Biochemist: The target is a DUF2087 domain-containing protein from Streptomyces, possibly just one domain of it: MLWRFSEGEGEMTEKPLTHKQALAAVIQALGGTWDTERAVLALRVAGYRPADDEAAGKEARRNLRELAQDGVIVRPDPDQAVYRPA

The starting nanobody is: QVQLQESGGGLVQPGGSLRLSCIASGRGFNRYSVGWFRQVPGKERTFVSGIAAADDSAYYVNSVKGRFTISRDRAKNTVYLQMNSLKPEDTAVYYCAALRVQLAKVYWGQGTQVTVSS

The predicted pose of the binder on its target:
Amino acid sequence: MLWRFSEGEGEMTEKPLTHKQALAAVIQALGGTWDTERAVLALRVAGYRPADDEAAGKEARRNLRELAQDGVIVRPDPDQAVYRPA
Amino acid sequence: QVQLQESGGGLVQPGGSLRLSCIASGRGFNRYSVGWFRQVPGKERTFVSGIAAADDSAYYVNSVKGRFTISRDRAKNTVYLQMNSLKPEDTAVYYCAALRVQLAKVYWGQGTQVTVSS
């Protein structure tokens, strides 16, 4: 049920989003403050399920870090693993 | 587009119960994941519970597990939140939200007040 949206071109692809892309989309849609627990729950509600709870946490932490490295989100306090949209 | 309306809020004593409803109008509601959020003045909305579009799997924050139950009636375009064993810290405005992750789009209801007070 995942796809890429290309506004203005009249084309929608139904290619599945990666977990990282889905997390970015959810953060953009909901806004606010994000930590690992919120990211795990939001992805699960959106239909993304890692193999188990430990894997879910690791993947969510990795994806949050990578989105911050990409400039999609920011980590205002380096001593806390809490993120906001850029 | 999807429009959402919450109902079922009110004043209740600690230990009491309420059932919130989120009724959708518009096309394609069954393709949306739905979440309940709550907000106290001066703070951000926080996630309470959600139900996945594909299979109705339900998820909860730890503070409400065992007390709240989310469910969906797809024929009525309605999502419910059954709230049992209510506590004063559950006092908030409750919002439902419908999300399609591929569109990065969320639709919010207008909220319903829940007040738990002795």

Where does it sit?

Structural biologist: All structures and binding effects here come from computation rather than experiment, and numbering is sequential along each chain. The nanobody covers a largely helical surface. CDR3 lies against target A22, A25, V26, A29 and L30, while CDR1 and CDR2 meet target R44, V45 and R49. The framework also reaches target L30, L41 and V45.

Biochemist: Take the starting nanobody as our template. What do the replacements Y59A in CDR2 and R100I in CDR3 do together?

Structural biologist: Predicted binding is much weaker. Y59 rests on target R44 and V45 and hydrogen-bonds to R49, whereas R100 has no stable partner. Losing the tyrosine's contacts may matter here, but the variant cannot be placed reliably, and the two effects are inseparable.

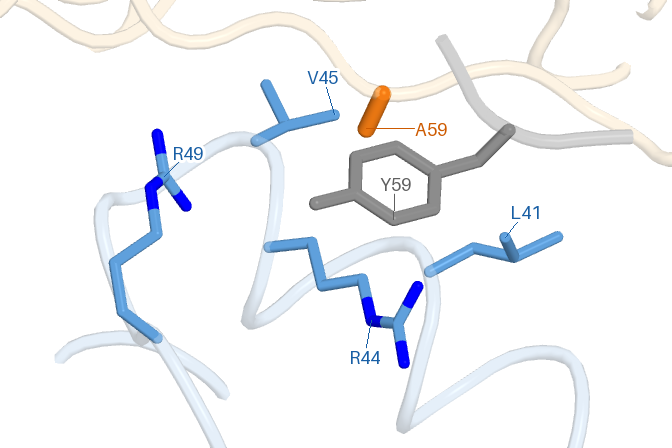
Y59A beside target R44, V45 and R49, with the old side chain gray, the new one orange and target residues blue. These views use one predicted model apiece and draw its polar contacts as dashes; the text follows the consensus of the predictions, so the two can differ.

Biochemist: What about S33G in CDR1 with L103T in CDR3?

Structural biologist: The pair is predicted to impair binding severely. S33 packs against target V45 and hydrogen-bonds to its backbone; glycine, lacking the hydroxyl, only grazes it. T103 brushes target M12, where leucine had no lasting contact. The nanobody shifts, bringing CDR3 onto target V45 and A46 while CDR2 loses contacts. The serine may help fix the orientation.

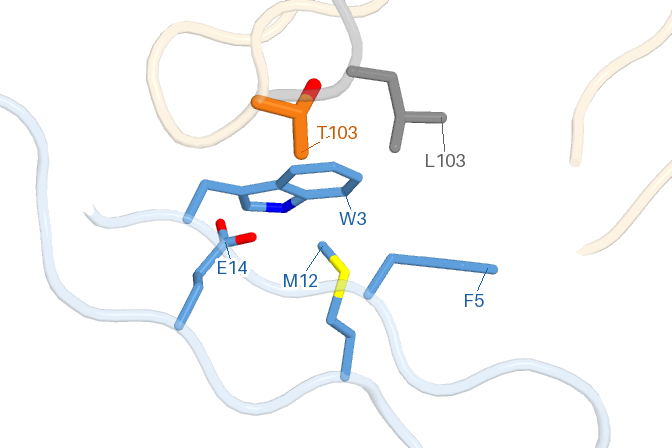
L103T near target W3, F5, M12 and E14.

Biochemist: And I51L, S57A and Y59K, all in CDR2?

Structural biologist: They are computed to be highly unfavorable, with no dependable pose. I51 and S57 only skim target V45 and R49, respectively. Lysine at 59 would bring positive charge near target R44 and R49, a possible but unisolated cause.

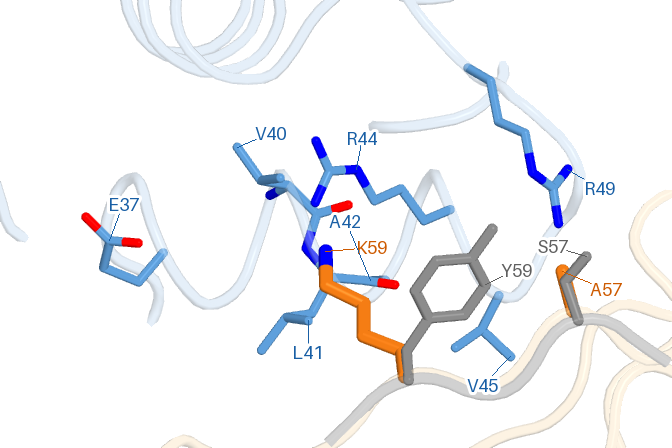
Y59K and S57A near target R44, V45 and R49, with the variant laid onto the template's pose.

Biochemist: How do Q102L and A104H in CDR3 fare?

Structural biologist: They are predicted to be strongly deleterious, leaving the placement uncertain. In the template, Q102 leans on target L2, and A104 fits against target A25 and Q28. A histidine ring might crowd the space that a methyl fills, though losing glutamine's polar amide could also contribute.

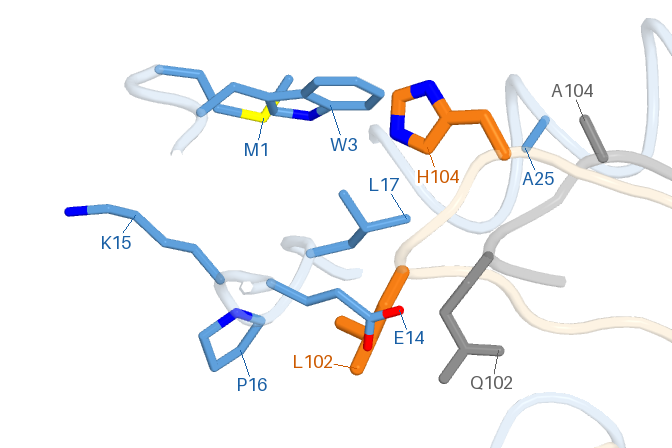
Q102L and A104H near target W3, E14, L17 and A25.

Biochemist: What does V101T do alone?

Structural biologist: Predicted binding is far weaker. V101, in CDR3, packs against target A22 and V26, while threonine keeps only A22. The two side chains have nearly the same shape, but a hydroxyl replaces a methyl. That suggests this patch needs a nonpolar partner and cannot repay the cost of stripping water from a hydroxyl.

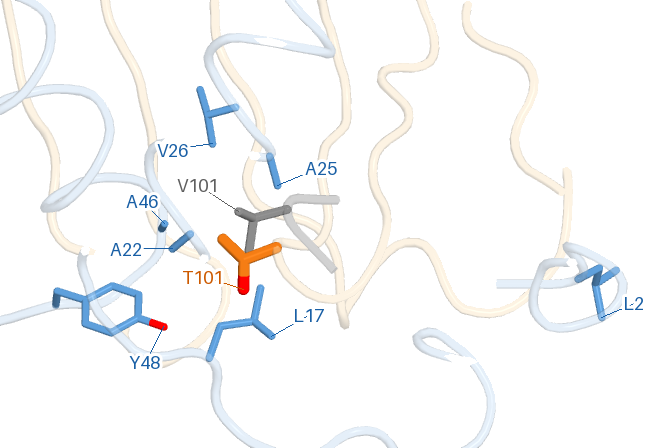
V101T beside target A22, A25 and V26.

Biochemist: Back in CDR2, what about G50Q with Y59F?

Structural biologist: This variant is predicted to impair binding greatly, and no trustworthy complex emerges. G50 lies just within reach of target V45, so glutamine may be too bulky or polar there. Phenylalanine keeps the ring at 59 but lacks the hydroxyl for bonding to target R49.

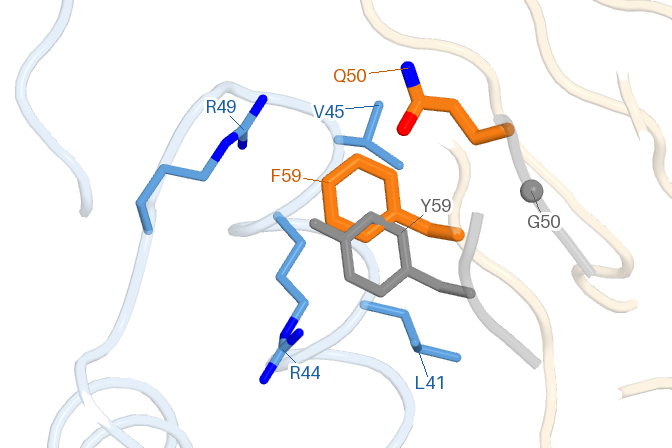
Y59F and G50Q near target L41, R44, V45 and R49.

Biochemist: And S33I, G50T and Y59N?

Structural biologist: Together they are computed to be very unfavorable, again without a reliable pose. All three positions border target V45. Isoleucine cannot make serine's hydrogen bond, threonine adds a polar branch, and asparagine lacks tyrosine's reach, so several causes are possible.

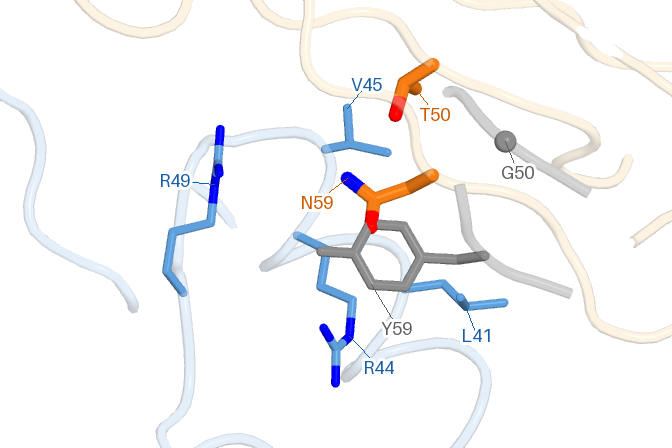
Y59N and G50T near target L41, R44, V45 and R49.

Biochemist: What happens with L103M?

Structural biologist: It is predicted to be neutral, so the template stays. Neither side chain holds a persistent contact with the target, which probably explains why this CDR3 position accepts the swap.

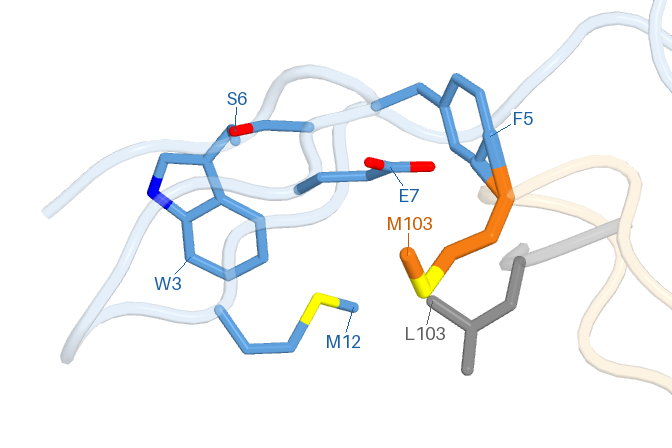
L103M near target W3, F5 and M12.

Biochemist: How about G50Y, Q102V and V106M?

Structural biologist: Predicted binding is much weaker, and the pose is unresolved. The template has glycine close to target V45, Q102 on target L2, and V106 on target A29 and L30. Tyrosine or methionine could overfill a close fit, but no single replacement can be blamed.

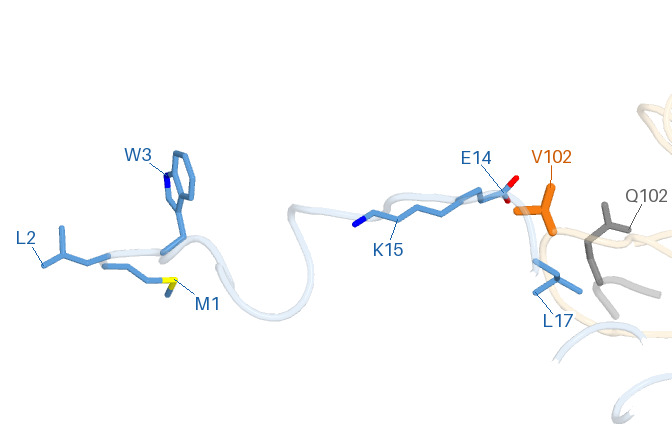
Q102V near target L2, W3, E14 and L17.

Biochemist: What of A52P in CDR2 with K105F in CDR3?

Structural biologist: The pair is predicted to improve binding, and both enter the template. Proline packs against target V45 as alanine did, and position 105 still only brushes target A29. Nanobody V101 gains contact with target Y48. Proline may stiffen CDR2 in a useful shape, but the contacts do not reveal which replacement helps.

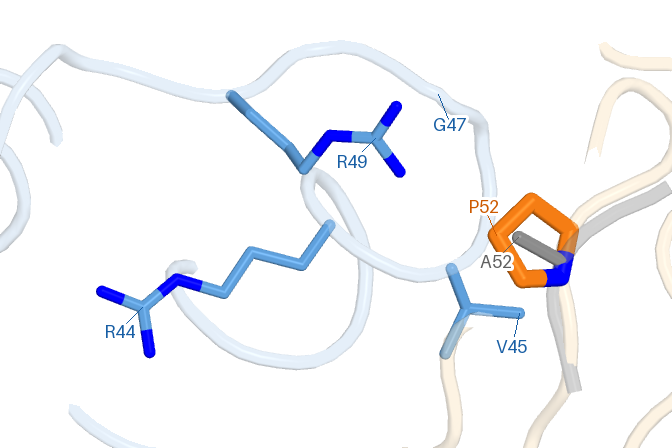
A52P beside target R44, V45, G47 and R49.

Biochemist: On that template, what does L99M do in CDR3?

Structural biologist: Predicted binding is essentially unchanged, and leucine stays. Methionine keeps the contact with target V26 and adds A29. Either nonpolar side chain seems to suit this surface, and an extra contact need not bring a gain.

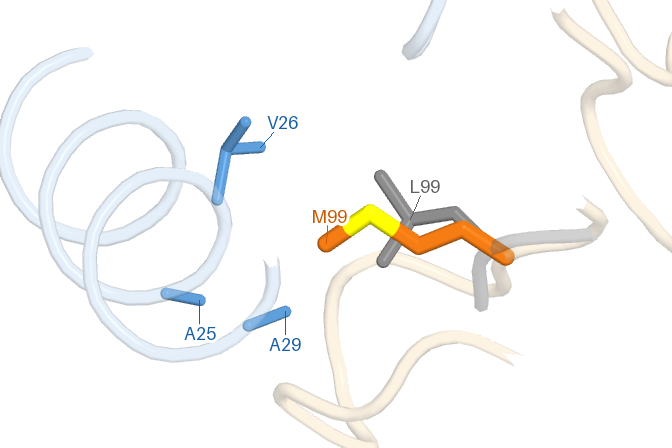
L99M beside target A25, V26 and A29.

Biochemist: And G50P by itself?

Structural biologist: It is predicted to be beneficial and joins the template. Where glycine scarcely reached target V45, proline packs against both L41 and V45. Its compact ring plausibly fills a nonpolar gap while restraining the backbone. Nanobody F47 gains target L30, and nanobody E44 trades a salt bridge with target R84 for one with R38. The gain comes even though Y59 loses target V45 and its hydrogen bond to R49.

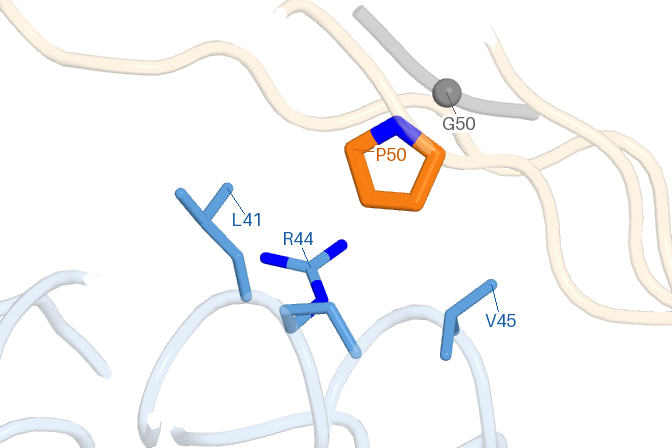
G50P beside target L41, R44 and V45.

Biochemist: What about I51V, R100L and V106A?

Structural biologist: The combination is computed to be unfavorable. In this template R100 forms a salt bridge with target E14, which leucine cannot make. Alanine at 106 pulls back from target A29 and L30, and V51 loses a faint touch on target V45. Nanobody S57 gains a hydrogen bond to target R49, apparently too little to compensate.

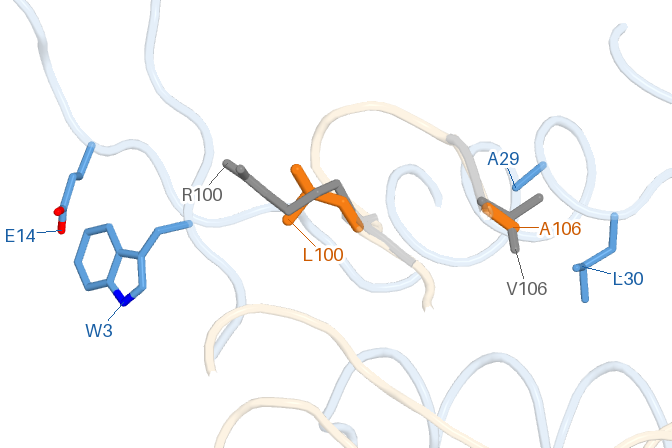
V106A and R100L near target W3, E14, A29 and L30.

Biochemist: And P50N with Q102K?

Structural biologist: They are predicted to be highly deleterious, with no credible placement. Asparagine would put a polar amide where proline meets target L41 and V45. Lysine adds charge at 102, where glutamine now rests on target W3. Either could be responsible.

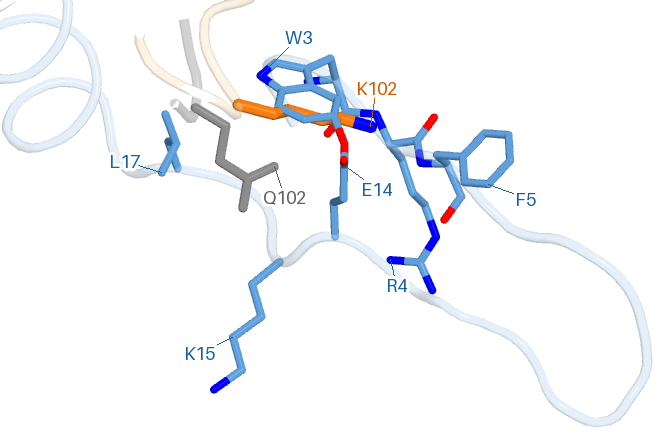
Q102K near target W3, E14, K15 and L17, with the variant laid onto the template's pose.

Biochemist: How do Y59S, L99M and F105L fare together?

Structural biologist: Predicted binding is stronger, and all three carry forward. Y59 had come to lie on target V40, L41 and R44, hydrogen-bonding to D53. Serine keeps only R44, but nanobody S57 and the A58 backbone now hydrogen-bond to that arginine, and S57 packs against target R49. Perhaps the smaller residue lets CDR2 settle closer in this template. M99 packs against target V26 and L30, where leucine only skimmed L30 and V45, and position 105 still grazes target A29. Methionine alone was predicted to be neutral earlier, but the credit here cannot be divided.

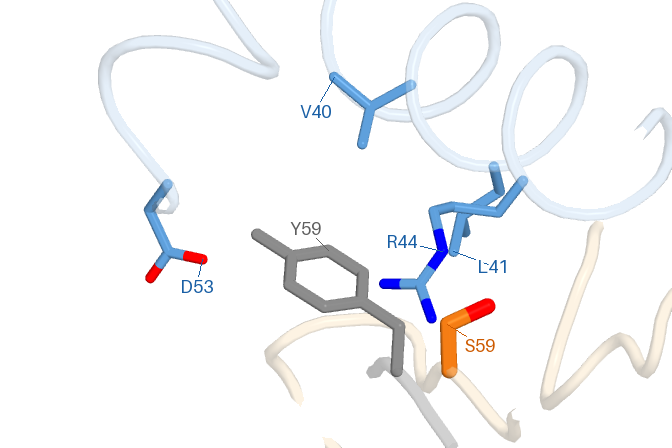
Y59S near target V40, L41, R44 and D53.

Biochemist: What about N30S and R31L in CDR1, with P50G?

Structural biologist: This is predicted to impair binding sharply. Position 30 makes no lasting contact either way, and L31 loses arginine's light touch on target F5 and E14. Glycine gives up proline's packing on target L41 and V45, while nanobody F47 loses target L30, R38 and A42. That fits proline's earlier predicted benefit, though CDR1 may contribute.

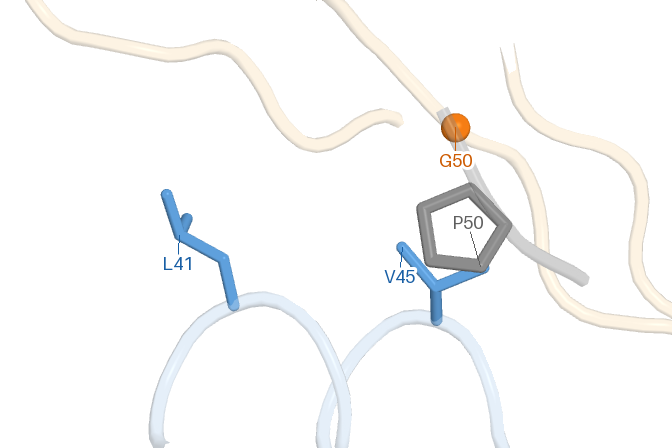
P50G beside target L41 and V45.

Biochemist: And F29Q in CDR1 with P50A?

Structural biologist: Predicted binding is far weaker, with no reliable pose. Alanine offers target L41 and V45 less surface than proline does. F29 has no stable target contact, but such aromatics often support CDR1 from within, so glutamine could act indirectly.

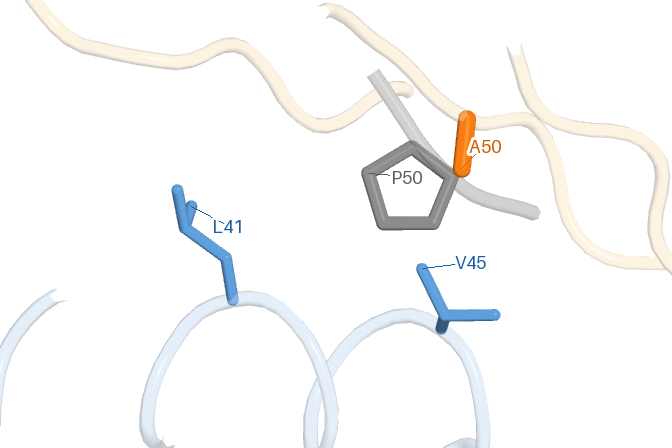
P50A beside target L41 and V45.

Biochemist: What do P52S and S59R do?

Structural biologist: They are computed to be strongly unfavorable. P52 now packs against target G47, which serine only brushes. R59 reaches target V40 and L41 and forms a salt bridge with D53, but its charge sits close to target R44. Nanobody M99 also leaves target V26 and L30 for V45, and nanobody V61 loses target L41. Repulsion or a looser CDR2 may outweigh the new bridge.

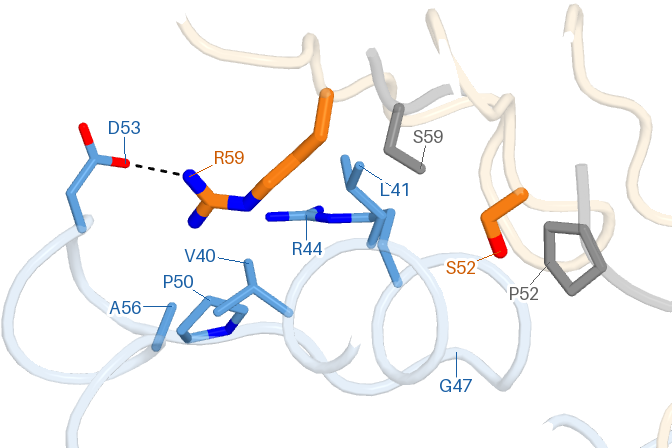
S59R and P52S near target L41, R44, G47 and D53.

Biochemist: And F29Y with L105K?

Structural biologist: The pair is predicted to be neutral, leaving the template as it is. Position 29 stays aromatic and without a steady target partner. Lysine at 105 skims target A29 just as leucine does, suggesting a tolerant edge of the interface.

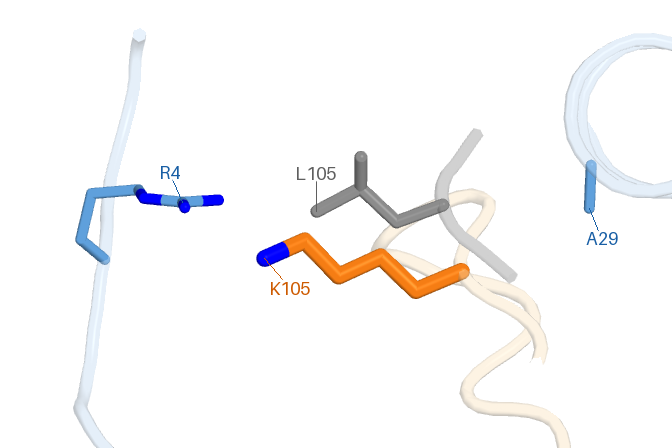
L105K near target R4 and A29.

Biochemist: Which design comes out best overall?

Structural biologist: The one carrying G50P, A52P, Y59S, L99M and K105L relative to the start. Its predicted binding is much stronger, and its interface is modelled with confidence.

Its sequence is: QVQLQESGGGLVQPGGSLRLSCIASGRGFNRYSVGWFRQVPGKERTFVSPIPAADDSASYVNSVKGRFTISRDRAKNTVYLQMNSLKPEDTAVYYCAAMRVQLALVYWGQGTQVTVSS

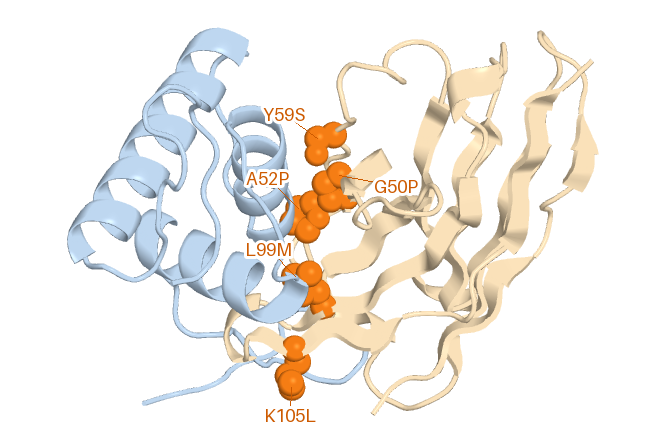
The final complex, with the target pale blue, the nanobody pale orange and side chains that differ from the start as orange spheres.

Biochemist: So what does this target want from a binder?

Structural biologist: The predictions favor close nonpolar packing on two patches. Nanobody M99, V101, A104 and V106, with framework F37 and W108, cover the target surface from A22 to L30. Nanobody F47 and P50 cover target L41 and V45. The clearest single-replacement evidence supports valine at 101 and proline at 50.

Polar partners surround that core. Nanobody S33 hydrogen-bonds to the target V45 backbone, Q102 to the K15 backbone, and N62 to E37. Nanobody E44, D55 and R100 pair with target R38, R49 and E14, respectively. With prolines at 50 and 52, a small serine at 59 appears to let S57 and A58 engage target R44.

Positions 103 and 105 look tolerant. The predictions argue against a hydroxyl at 101 and, less directly because those replacements came in groups, against polar or bulky residues at 50, a large ring at 104, a shorter side chain at 106, and positive charge at 59 beside target R44.